# A minibinder against a Chitinophagaceae lipocalin-like protein

Target, a lipocalin-like domain-containing protein from Chitinophagaceae (possibly a single domain of it): MALAVSTIFAFCSKSNDTNNSYSGKWELRITDNGSTGYKEHAEGNGNKFLISDDSLYCFANHKLQYTRAFTLVKDTLRGYGEDRLADKLVSDDDYLSTHFFEVSNNNLTVYTGIPAADGGKAVYVRIN

Starting binder, 78 residues: DDDIEFNFGGDEPVRYSEARERLTNFYEIVRARLGKEPEEIFEIMLRMFKDNLSPEQIAALRALHDRVVAEVEAALAQ

Predicted complex (target, then binder):
């Protein structure tokens, strides 16, 4: 049936996008949270993620801050627009903090916490 | 050379002693958390910083990394 073929293509496309979409170097451009409000950040600021297939490296001011295994599970992102399925970072060390990741073209958006409490949003752009 | 400076992308170059401290932290964290081997850790460093470094500075970074690895691994063997 034509519907079965469409389902197969959607599944394959989603799988490819997930694997390739996050890899790369990402530098901070926008933060928006309750404590500091909306801020734009200049190119060269040194607040970066490096993401590989299995690892995430977080830099602040050009210095490595932490690293984690980069493992994602689908979960519901709430409080940041329409509730939707998004990629949630799995981490044993991060039991009080929730991190959701979304990628669109060359933008990586990271959502932390809950907007009404300790939540925030950060937008990164892919760099070389 | 202990007087060499490194450009890690900030507004000012980083003196050798601070670079050694940063590379020690980098190596220790990645080794401890991810179990990466010394060569892979160096390649991660290069991926992050090589665009800011001359070939001479990259060679100095390799030499510094090798010293850091030797020192950290000797300390852990205690």
């Amino acid at each position: 049936m034509a519907l079965a073929v469409s389902t197969i293509f959607a599944f394959c496309s989603k799988s490819n996008d997930t694997n390739n979409s996050y890899s790369g170097k990402w530098e901070l451009r926008i933060t928006d949270n309750g404590s500091t409000g909306y801020k734009e950040h200049a190119e060269g600021n040194g607040n970066k993620f490096l993401i590989s297939d299995d690892s995430l490296y977080c830099f602040a001011n050009h210095k490595l801050q932490y690293t984690r295994a980069f493992t994602l599970v689908k979960d519901t992102l709430r409080g940041y627009g329409e509730d939707r399925l998004a990629d949630k970072l799995v981490s044993d060390d991060d039991y009080l903090s929730t991190h959701f990741f979304e990628v669109s073209n060359n933008n990586l958006t990271v959502y932390t916490g809950i907007p009404a409490a300790d939540g925030g949003k950060a937008v990164y752009v892919r760099i070389n | 050379d202990d007087d060499i400076e490194f450009n890690f992308g900030g507004d000012e170059p980083v003196r050798y002693s601070e670079a050694r401290e940063r590379l020690t932290n980098f190596y220790e964290i990645v080794r401890a958390r991810l179990g990466k081997e010394p060569e892979e850790i160096f390649e991660i460093m290069l991926r992050m910083f090589k665009d800011n470094l001359s070939p001479e500075q990259i060679a100095a970074l390799r030499a510094l990394h090798d010293r850091v690895v030797a020192e950290v691994e000797a300390a852990l063997a205690q």

The site lay mostly on the target's strands. It combined hydrophobic and aromatic side chains (L50, Y57, F59, L64) with polar and charged ones (K25, D54, H62, K63, T67, R68). The binder met it with helix 1, helix 2, the loop between them and a loop near its N-terminus. All structures and outcomes here were computed, and none was confirmed by experiment.

## The loops and the two contact helices

The first variant, K36→R, gave a large predicted loss against the starting design. The binder's K36, in the loop between the helices, had formed a salt bridge with the target's D54, whereas the variant had no reliable pose. Arginine keeps the positive charge, so its longer reach or broader tip may have been the difficulty.

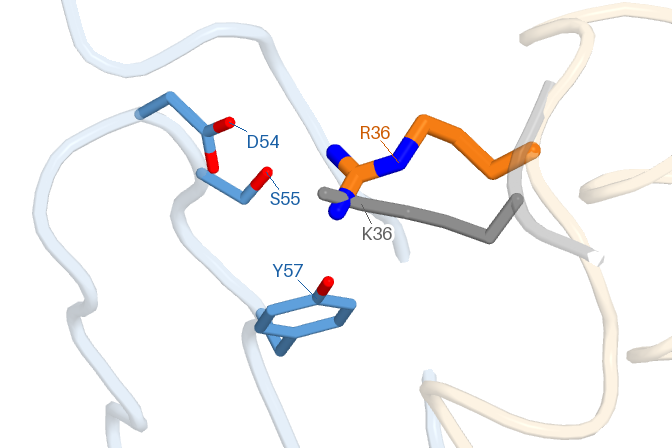
K36→R laid onto the earlier pose near D54, S55 and Y57, with the old side chain gray, the new one orange and target residues blue. Only one of the repeated predictions is pictured each time, with dashes for its possible hydrogen bonds; a bond that most other predictions lack is treated as absent in the text.

F49→L, on helix 2, was predicted to weaken binding sharply. F49 had rested against the target's F59, and with leucine the binder could not be placed with confidence. Leucine is also hydrophobic, but it is smaller and may not have filled the space left by the flat ring.

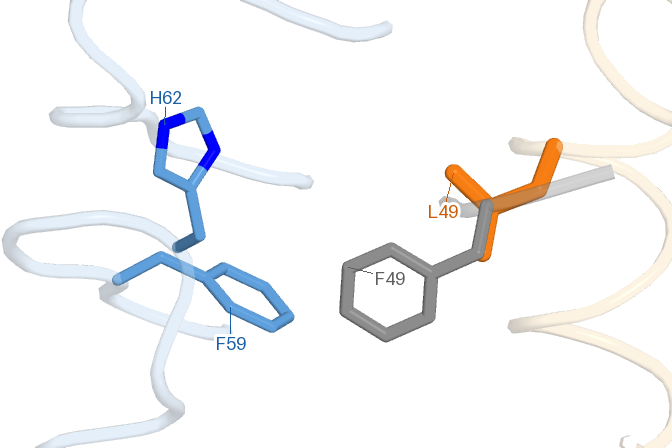
F49→L laid onto the earlier pose, beside the target's F59 and H62.

G10→S/R47→K was expected to hurt badly. G10, in the N-terminal loop, had only grazed the target's H62, while R47 on helix 2 had lain against L50 and made a backbone hydrogen bond with K25. No dependable pose remained. Serine restricts a glycine loop and lysine offers less surface than arginine, so either swap could have been responsible.

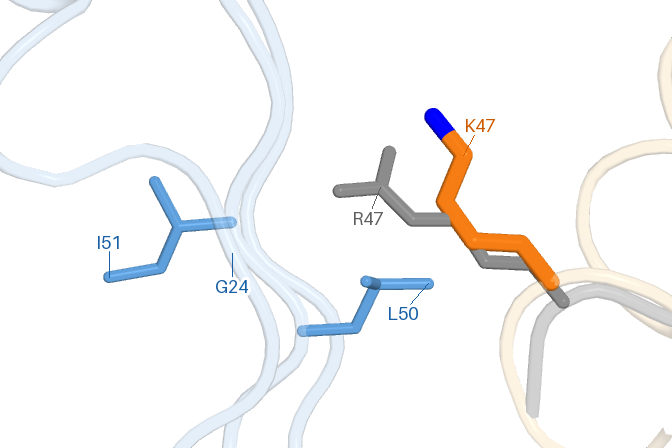
R47→K with the target's G24, L50 and I51.

With E18→D/I29→V, the predicted loss was again large. On helix 1, E18 had been at the fringe of the target's K63 and I29 had packed against L64. Each swap removed a carbon and introduced a residue less favorable to a helix. The resulting pose was too uncertain to show which mattered.

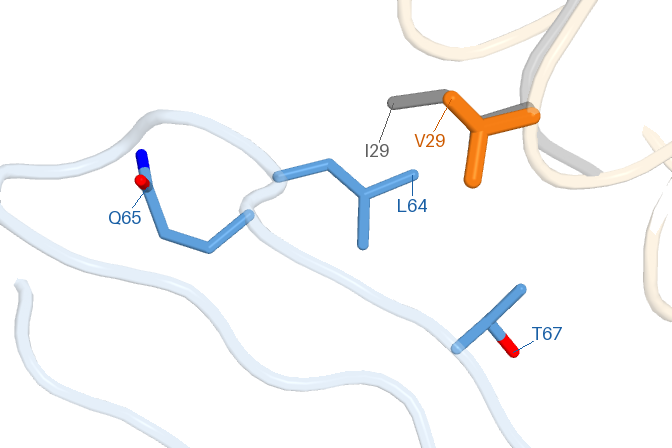
I29→V laid onto the earlier pose, near the target's L64, Q65 and T67.

F8→S was predicted to diminish binding greatly. F8 had engaged the target's H62 through a backbone hydrogen bond, which serine could in principle also make, yet no convincing complex emerged. The ring may have been holding the binder's own loop in position.

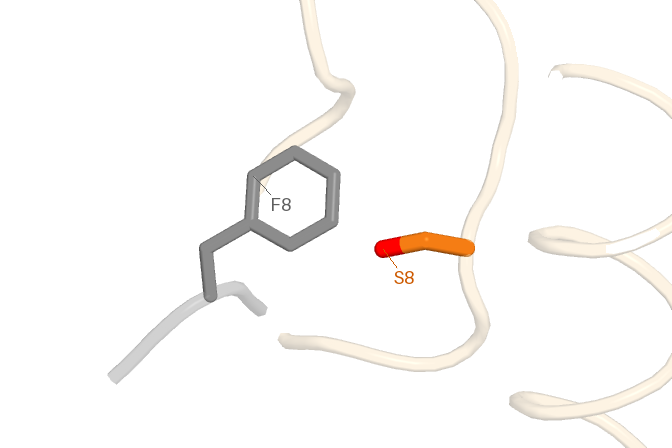
F8→S laid onto the earlier pose, with no target residue close enough to draw.

G10→I/I29→L also brought a large predicted loss. It put a bulky, branched residue at the loop position skirting the target's H62 and reshaped the side chain lying on L64. With two swaps and no trustworthy pose, the cause stayed unresolved, and the starting design remained the current lead.

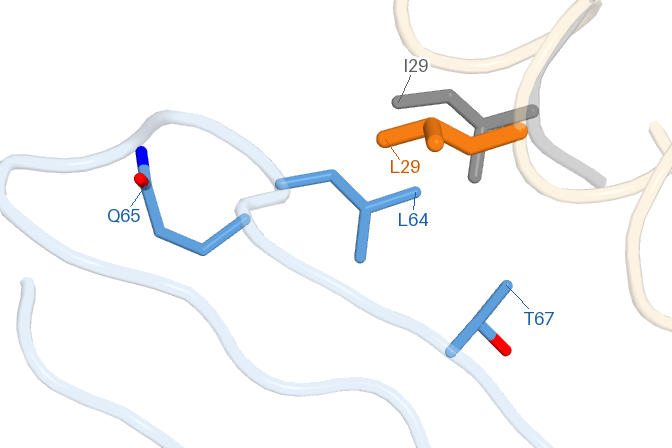
I29→L with the target's L64, Q65 and T67.

## The N-terminus, helix 3 and helix 1

D2→E/V69→A gave a predicted gain and became the current lead. Neither position, one at the N-terminus and the other in helix 3, held a steady contact with the target before or after. Elsewhere, the binder's R33 began to pack against the target's R68. Both new residues favor helices more than the old ones, so an indirect effect through the fold was plausible, though neither swap could be credited alone.

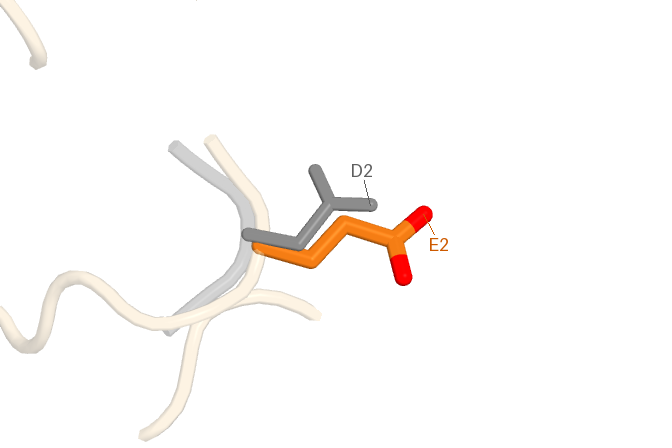
D2→E, with no target residue near enough to be shown.

I29→Q was predicted to strengthen binding and was carried forward with E2 and A69 as the current lead. Glutamine lay against the target's L64 as isoleucine had, and the binder's N25, one turn away, gained a hydrogen bond to the L64 backbone. A flexible side chain with a polar tip may suit this spot, where a leucine sits beside the polar Q65 and T67.

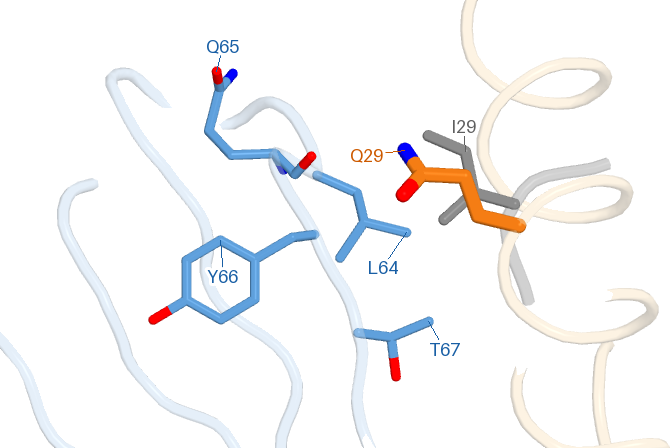
I29→Q with the target's L64, Q65, Y66 and T67.

N25→D left predicted binding essentially unchanged, and the current lead kept N25. Aspartate lacks the amide that can donate a hydrogen bond to the target's L64 backbone, and it only brushed that residue. The bond therefore seemed dispensable, and was unlikely to be the whole explanation for the benefit of Q29.

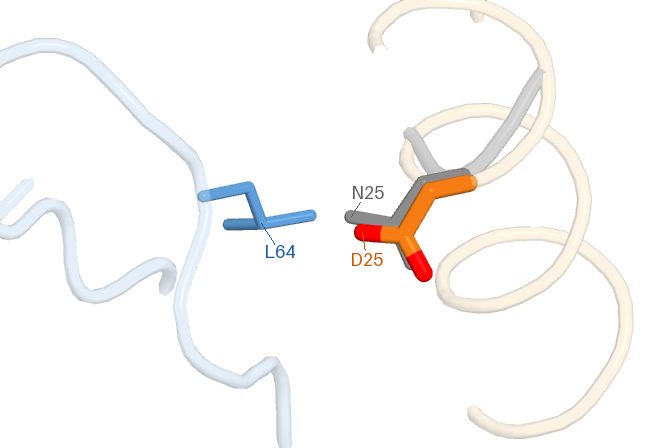
N25→D beside the target's L64.

R22→Q/L34→H, both on helix 1, was expected to hurt considerably. Q22 still lay on the target's K63. Where L34 had packed against Y57, T67 and R68, histidine touched S55, Y57, R68 and A69 and hydrogen-bonded to T67. The binder's D51 also gained a salt bridge with the target's K25. However, the N25 bond to L64 and the K36 bridge to D54 disappeared, and the new polar contacts apparently did not compensate.

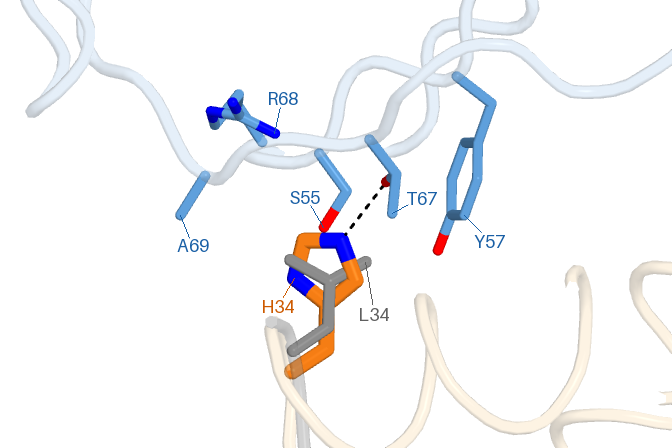
L34→H among the target's S55, Y57, T67, R68 and A69.

## Around the target's H62 and L64

G9→P produced a large predicted loss. In the current lead, both F8 and G9 made backbone hydrogen bonds with the target's H62. Proline, which has a rigid ring and no backbone NH, merely skimmed K48 and H62, and both bonds were lost. The binder's R47 also let go of K25 and L50. New contacts from F26 to Y57 and from Q29 to the L64 backbone did not make up for this.

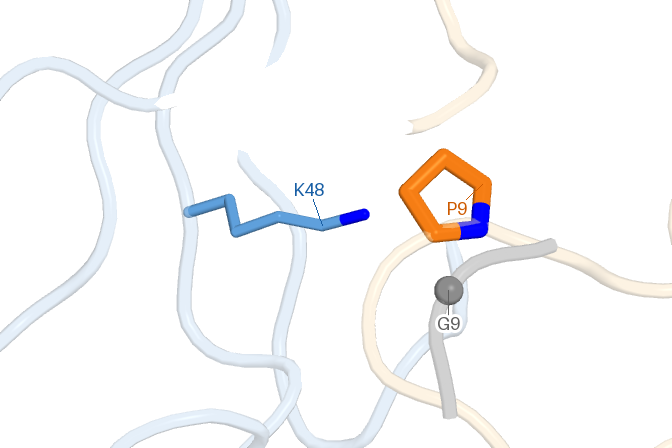
G9→P near the target's K48, with the old binder laid onto the new pose.

G9→H was likewise predicted to weaken binding severely. Histidine made no lasting target contact, the F8 and G9 bonds to H62 vanished, and the binder's R22 came off K63. Since histidine retains the backbone NH, the two swaps at position 9 suggested that the loop needed glycine's small size or conformational freedom.

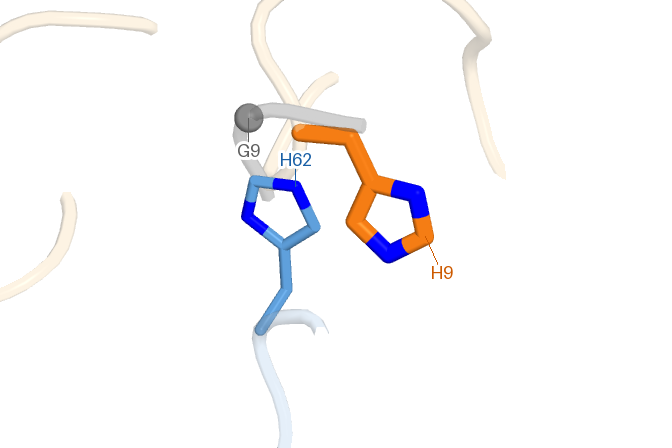
G9→H with the target's H62.

For Q29→Y, the outcome was a steep predicted loss. Glutamine had packed on the target's L64, but tyrosine left the binder without a credible pose. The rigid ring was perhaps too bulky for a space that had accommodated isoleucine and glutamine.

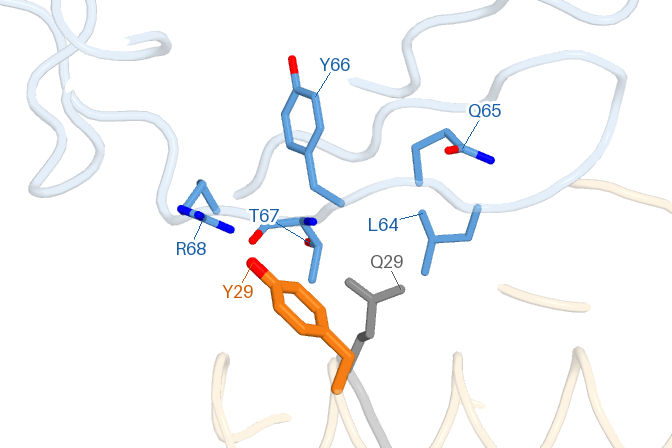
Q29→Y laid onto the earlier pose, near the target's L64, Q65, Y66, T67 and R68.

## Around the target's D54, Y57 and F59

K36→H/R47→W was predicted to diminish binding strongly. K36 had paired with the target's D54 and hydrogen-bonded to S55, and the shorter, mostly neutral histidine did neither. W47 kept the backbone bond to K25 and spread across K25, L50, I51, S52 and Y57, while the binder's M48 and Q29 also gained contacts. Yet the F8 and G9 bonds to H62 were lost, as was V30's packing on Y57. Broader contact in one area seemed to come at the expense of others, though the two swaps could not be separated.

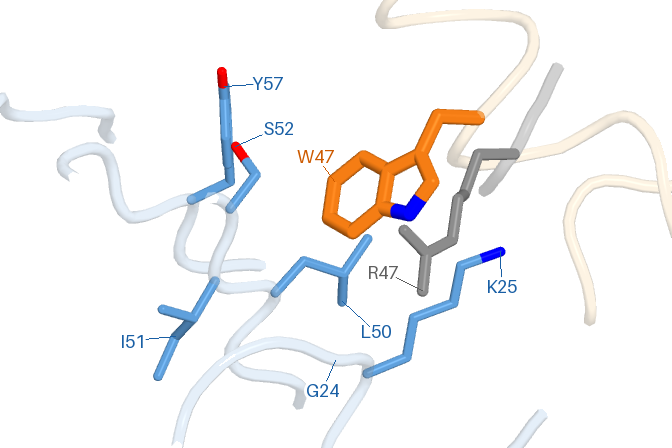
R47→W with the target's G24, K25, L50, I51, S52 and Y57.

L34→H on its own gave a predicted loss. Histidine again hydrogen-bonded to the target's T67 and touched S55, Y57 and R68, and the binder's F49 settled against F59. Leucine's nonpolar surface probably suited the Y57 patch better, since partly burying a polar ring costs it contact with water. The drop was milder than with R22→Q/L34→H, suggesting that R22→Q had added to that loss.

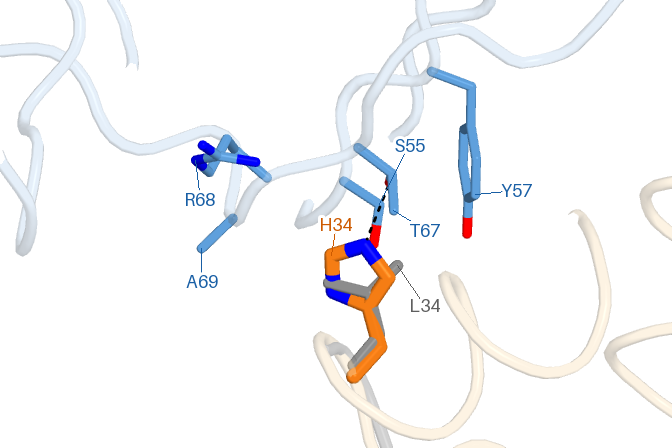
L34→H as a single swap, with the target's S55, Y57, T67, R68 and A69.

F49→M was expected to hurt a great deal. F49 made only glancing contact with the target's F59 and H62 in the current lead, yet methionine gave no well-defined pose. The contacts did not explain so large an effect. As with leucine, the binder may have lost internal packing that the ring supplied.

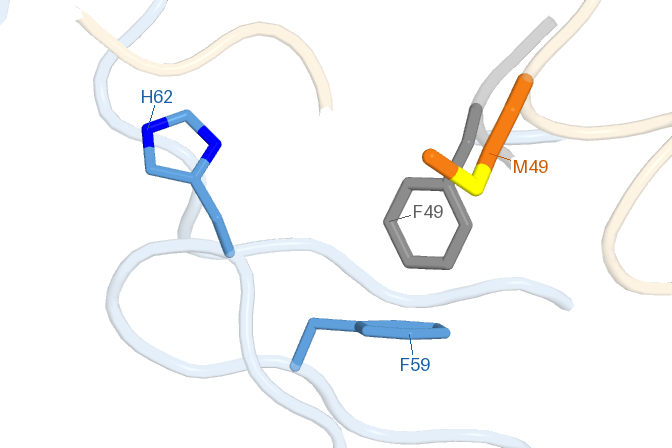
F49→M laid onto the earlier pose, beside the target's F59 and H62.

K36→A/F49→W led to a large predicted loss. Alanine could not replace lysine's bonds to the target's D54 and S55, and tryptophan put a bigger ring near F59 and H62. The binder had no secure placement. Both positions had already proved sensitive to single swaps, so either could have accounted for the result.

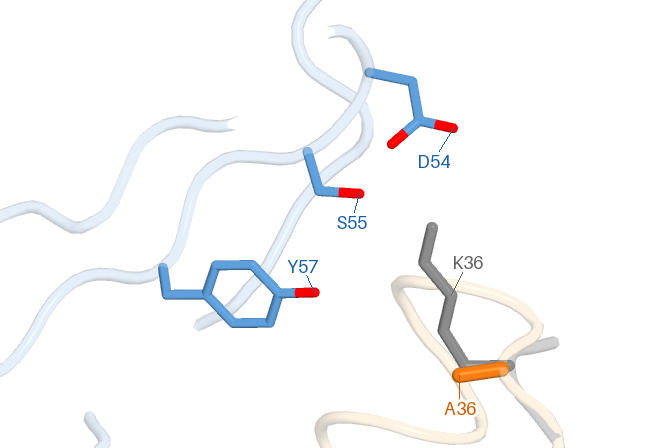
K36→A laid onto the earlier pose, near the target's D54, S55 and Y57.

M48→I, on helix 2, was predicted to weaken binding. Methionine had stretched across the target's K25, L50 and F59, whereas isoleucine kept L50 and F59 but no longer reached K25. A long, unbranched chain seemed to fit this surface better.

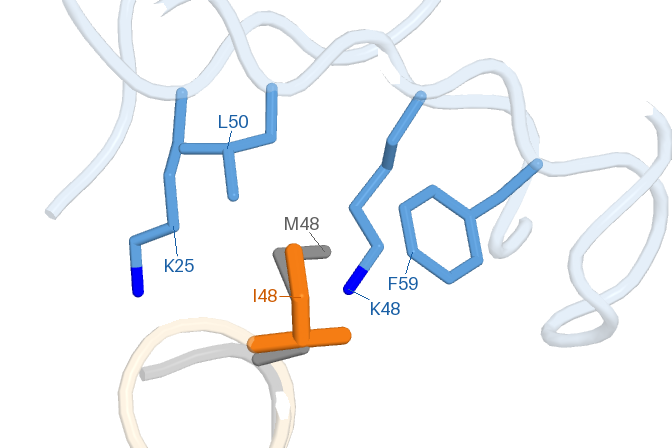
M48→I with the target's K25, K48, L50 and F59.

G10→N/M48→F resulted in a predicted loss, and the binder shifted on the target. N10 left the edge of H62 to brush the target's K48 and I127. F48 made a backbone bond with K25 and packed on K25, L50, I51 and Y57, but gave up F59. The binder's D11 took hold of H62 and E21 paired with K63, while the backbone bonds from F8, G9 and R47 were lost. Either the stiffer ring or the altered loop could have driven the shift.

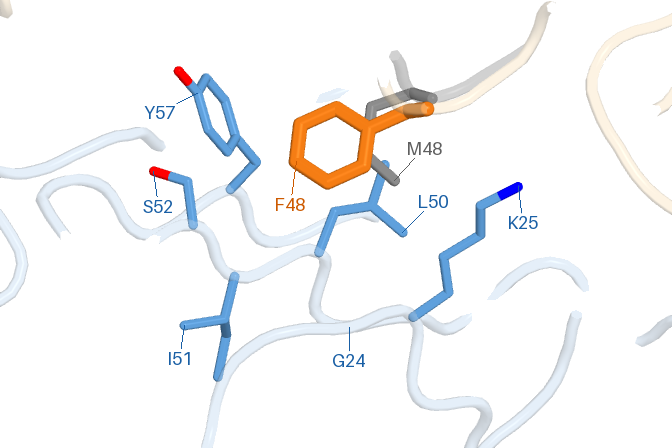
M48→F with the target's G24, K25, L50, I51, S52 and Y57, the old binder laid onto the new pose.

## The resulting design

The best design carried D2→E/I29→Q/V69→A. It showed a large predicted gain over the start, and its interface was modelled with confidence.

Final sequence: DEDIEFNFGGDEPVRYSEARERLTNFYEQVRARLGKEPEEIFEIMLRMFKDNLSPEQIAALRALHDRVAAEVEAALAQ

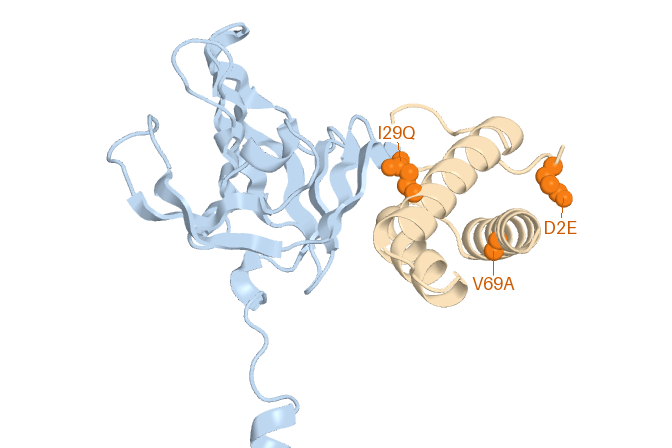
The whole final complex, with the target pale blue, the binder pale orange and the side chains that differ from the start as orange spheres.

## What this target wants

The predictions favored a hydrophobic center, with the binder's F26 on the target's F59 and L64, V30, L34 and I44 on Y57, and M48 across K25, L50 and F59. Position 34 did better with leucine than with histidine, and position 48 with flexible methionine than with branched isoleucine. Beside L64, position 29 did best with glutamine, while position 25 accepted asparagine or aspartate.

At the rim, the predictions favored lysine at 36 for the target's D54 and S55, and a glycine at 9 so that the F8 and G9 backbone could bond with H62. Phenylalanine was preferred at 8 and 49, possibly to support the binder's own shape. The best design also kept G10, R22 on K63 and R47 on K25 and L50, though these were only changed in paired swaps. R33, which lay on T67 and R68 and bridged to D92, was never varied.

The changes to avoid, by these predictions, were a side chain at 9, a bulky ring at 29, and even conservative replacements of K36 or F49. Variants with larger aromatics at 47 or 48 made new contacts but lost the loop's backbone bonds to H62, and were predicted to bind less well.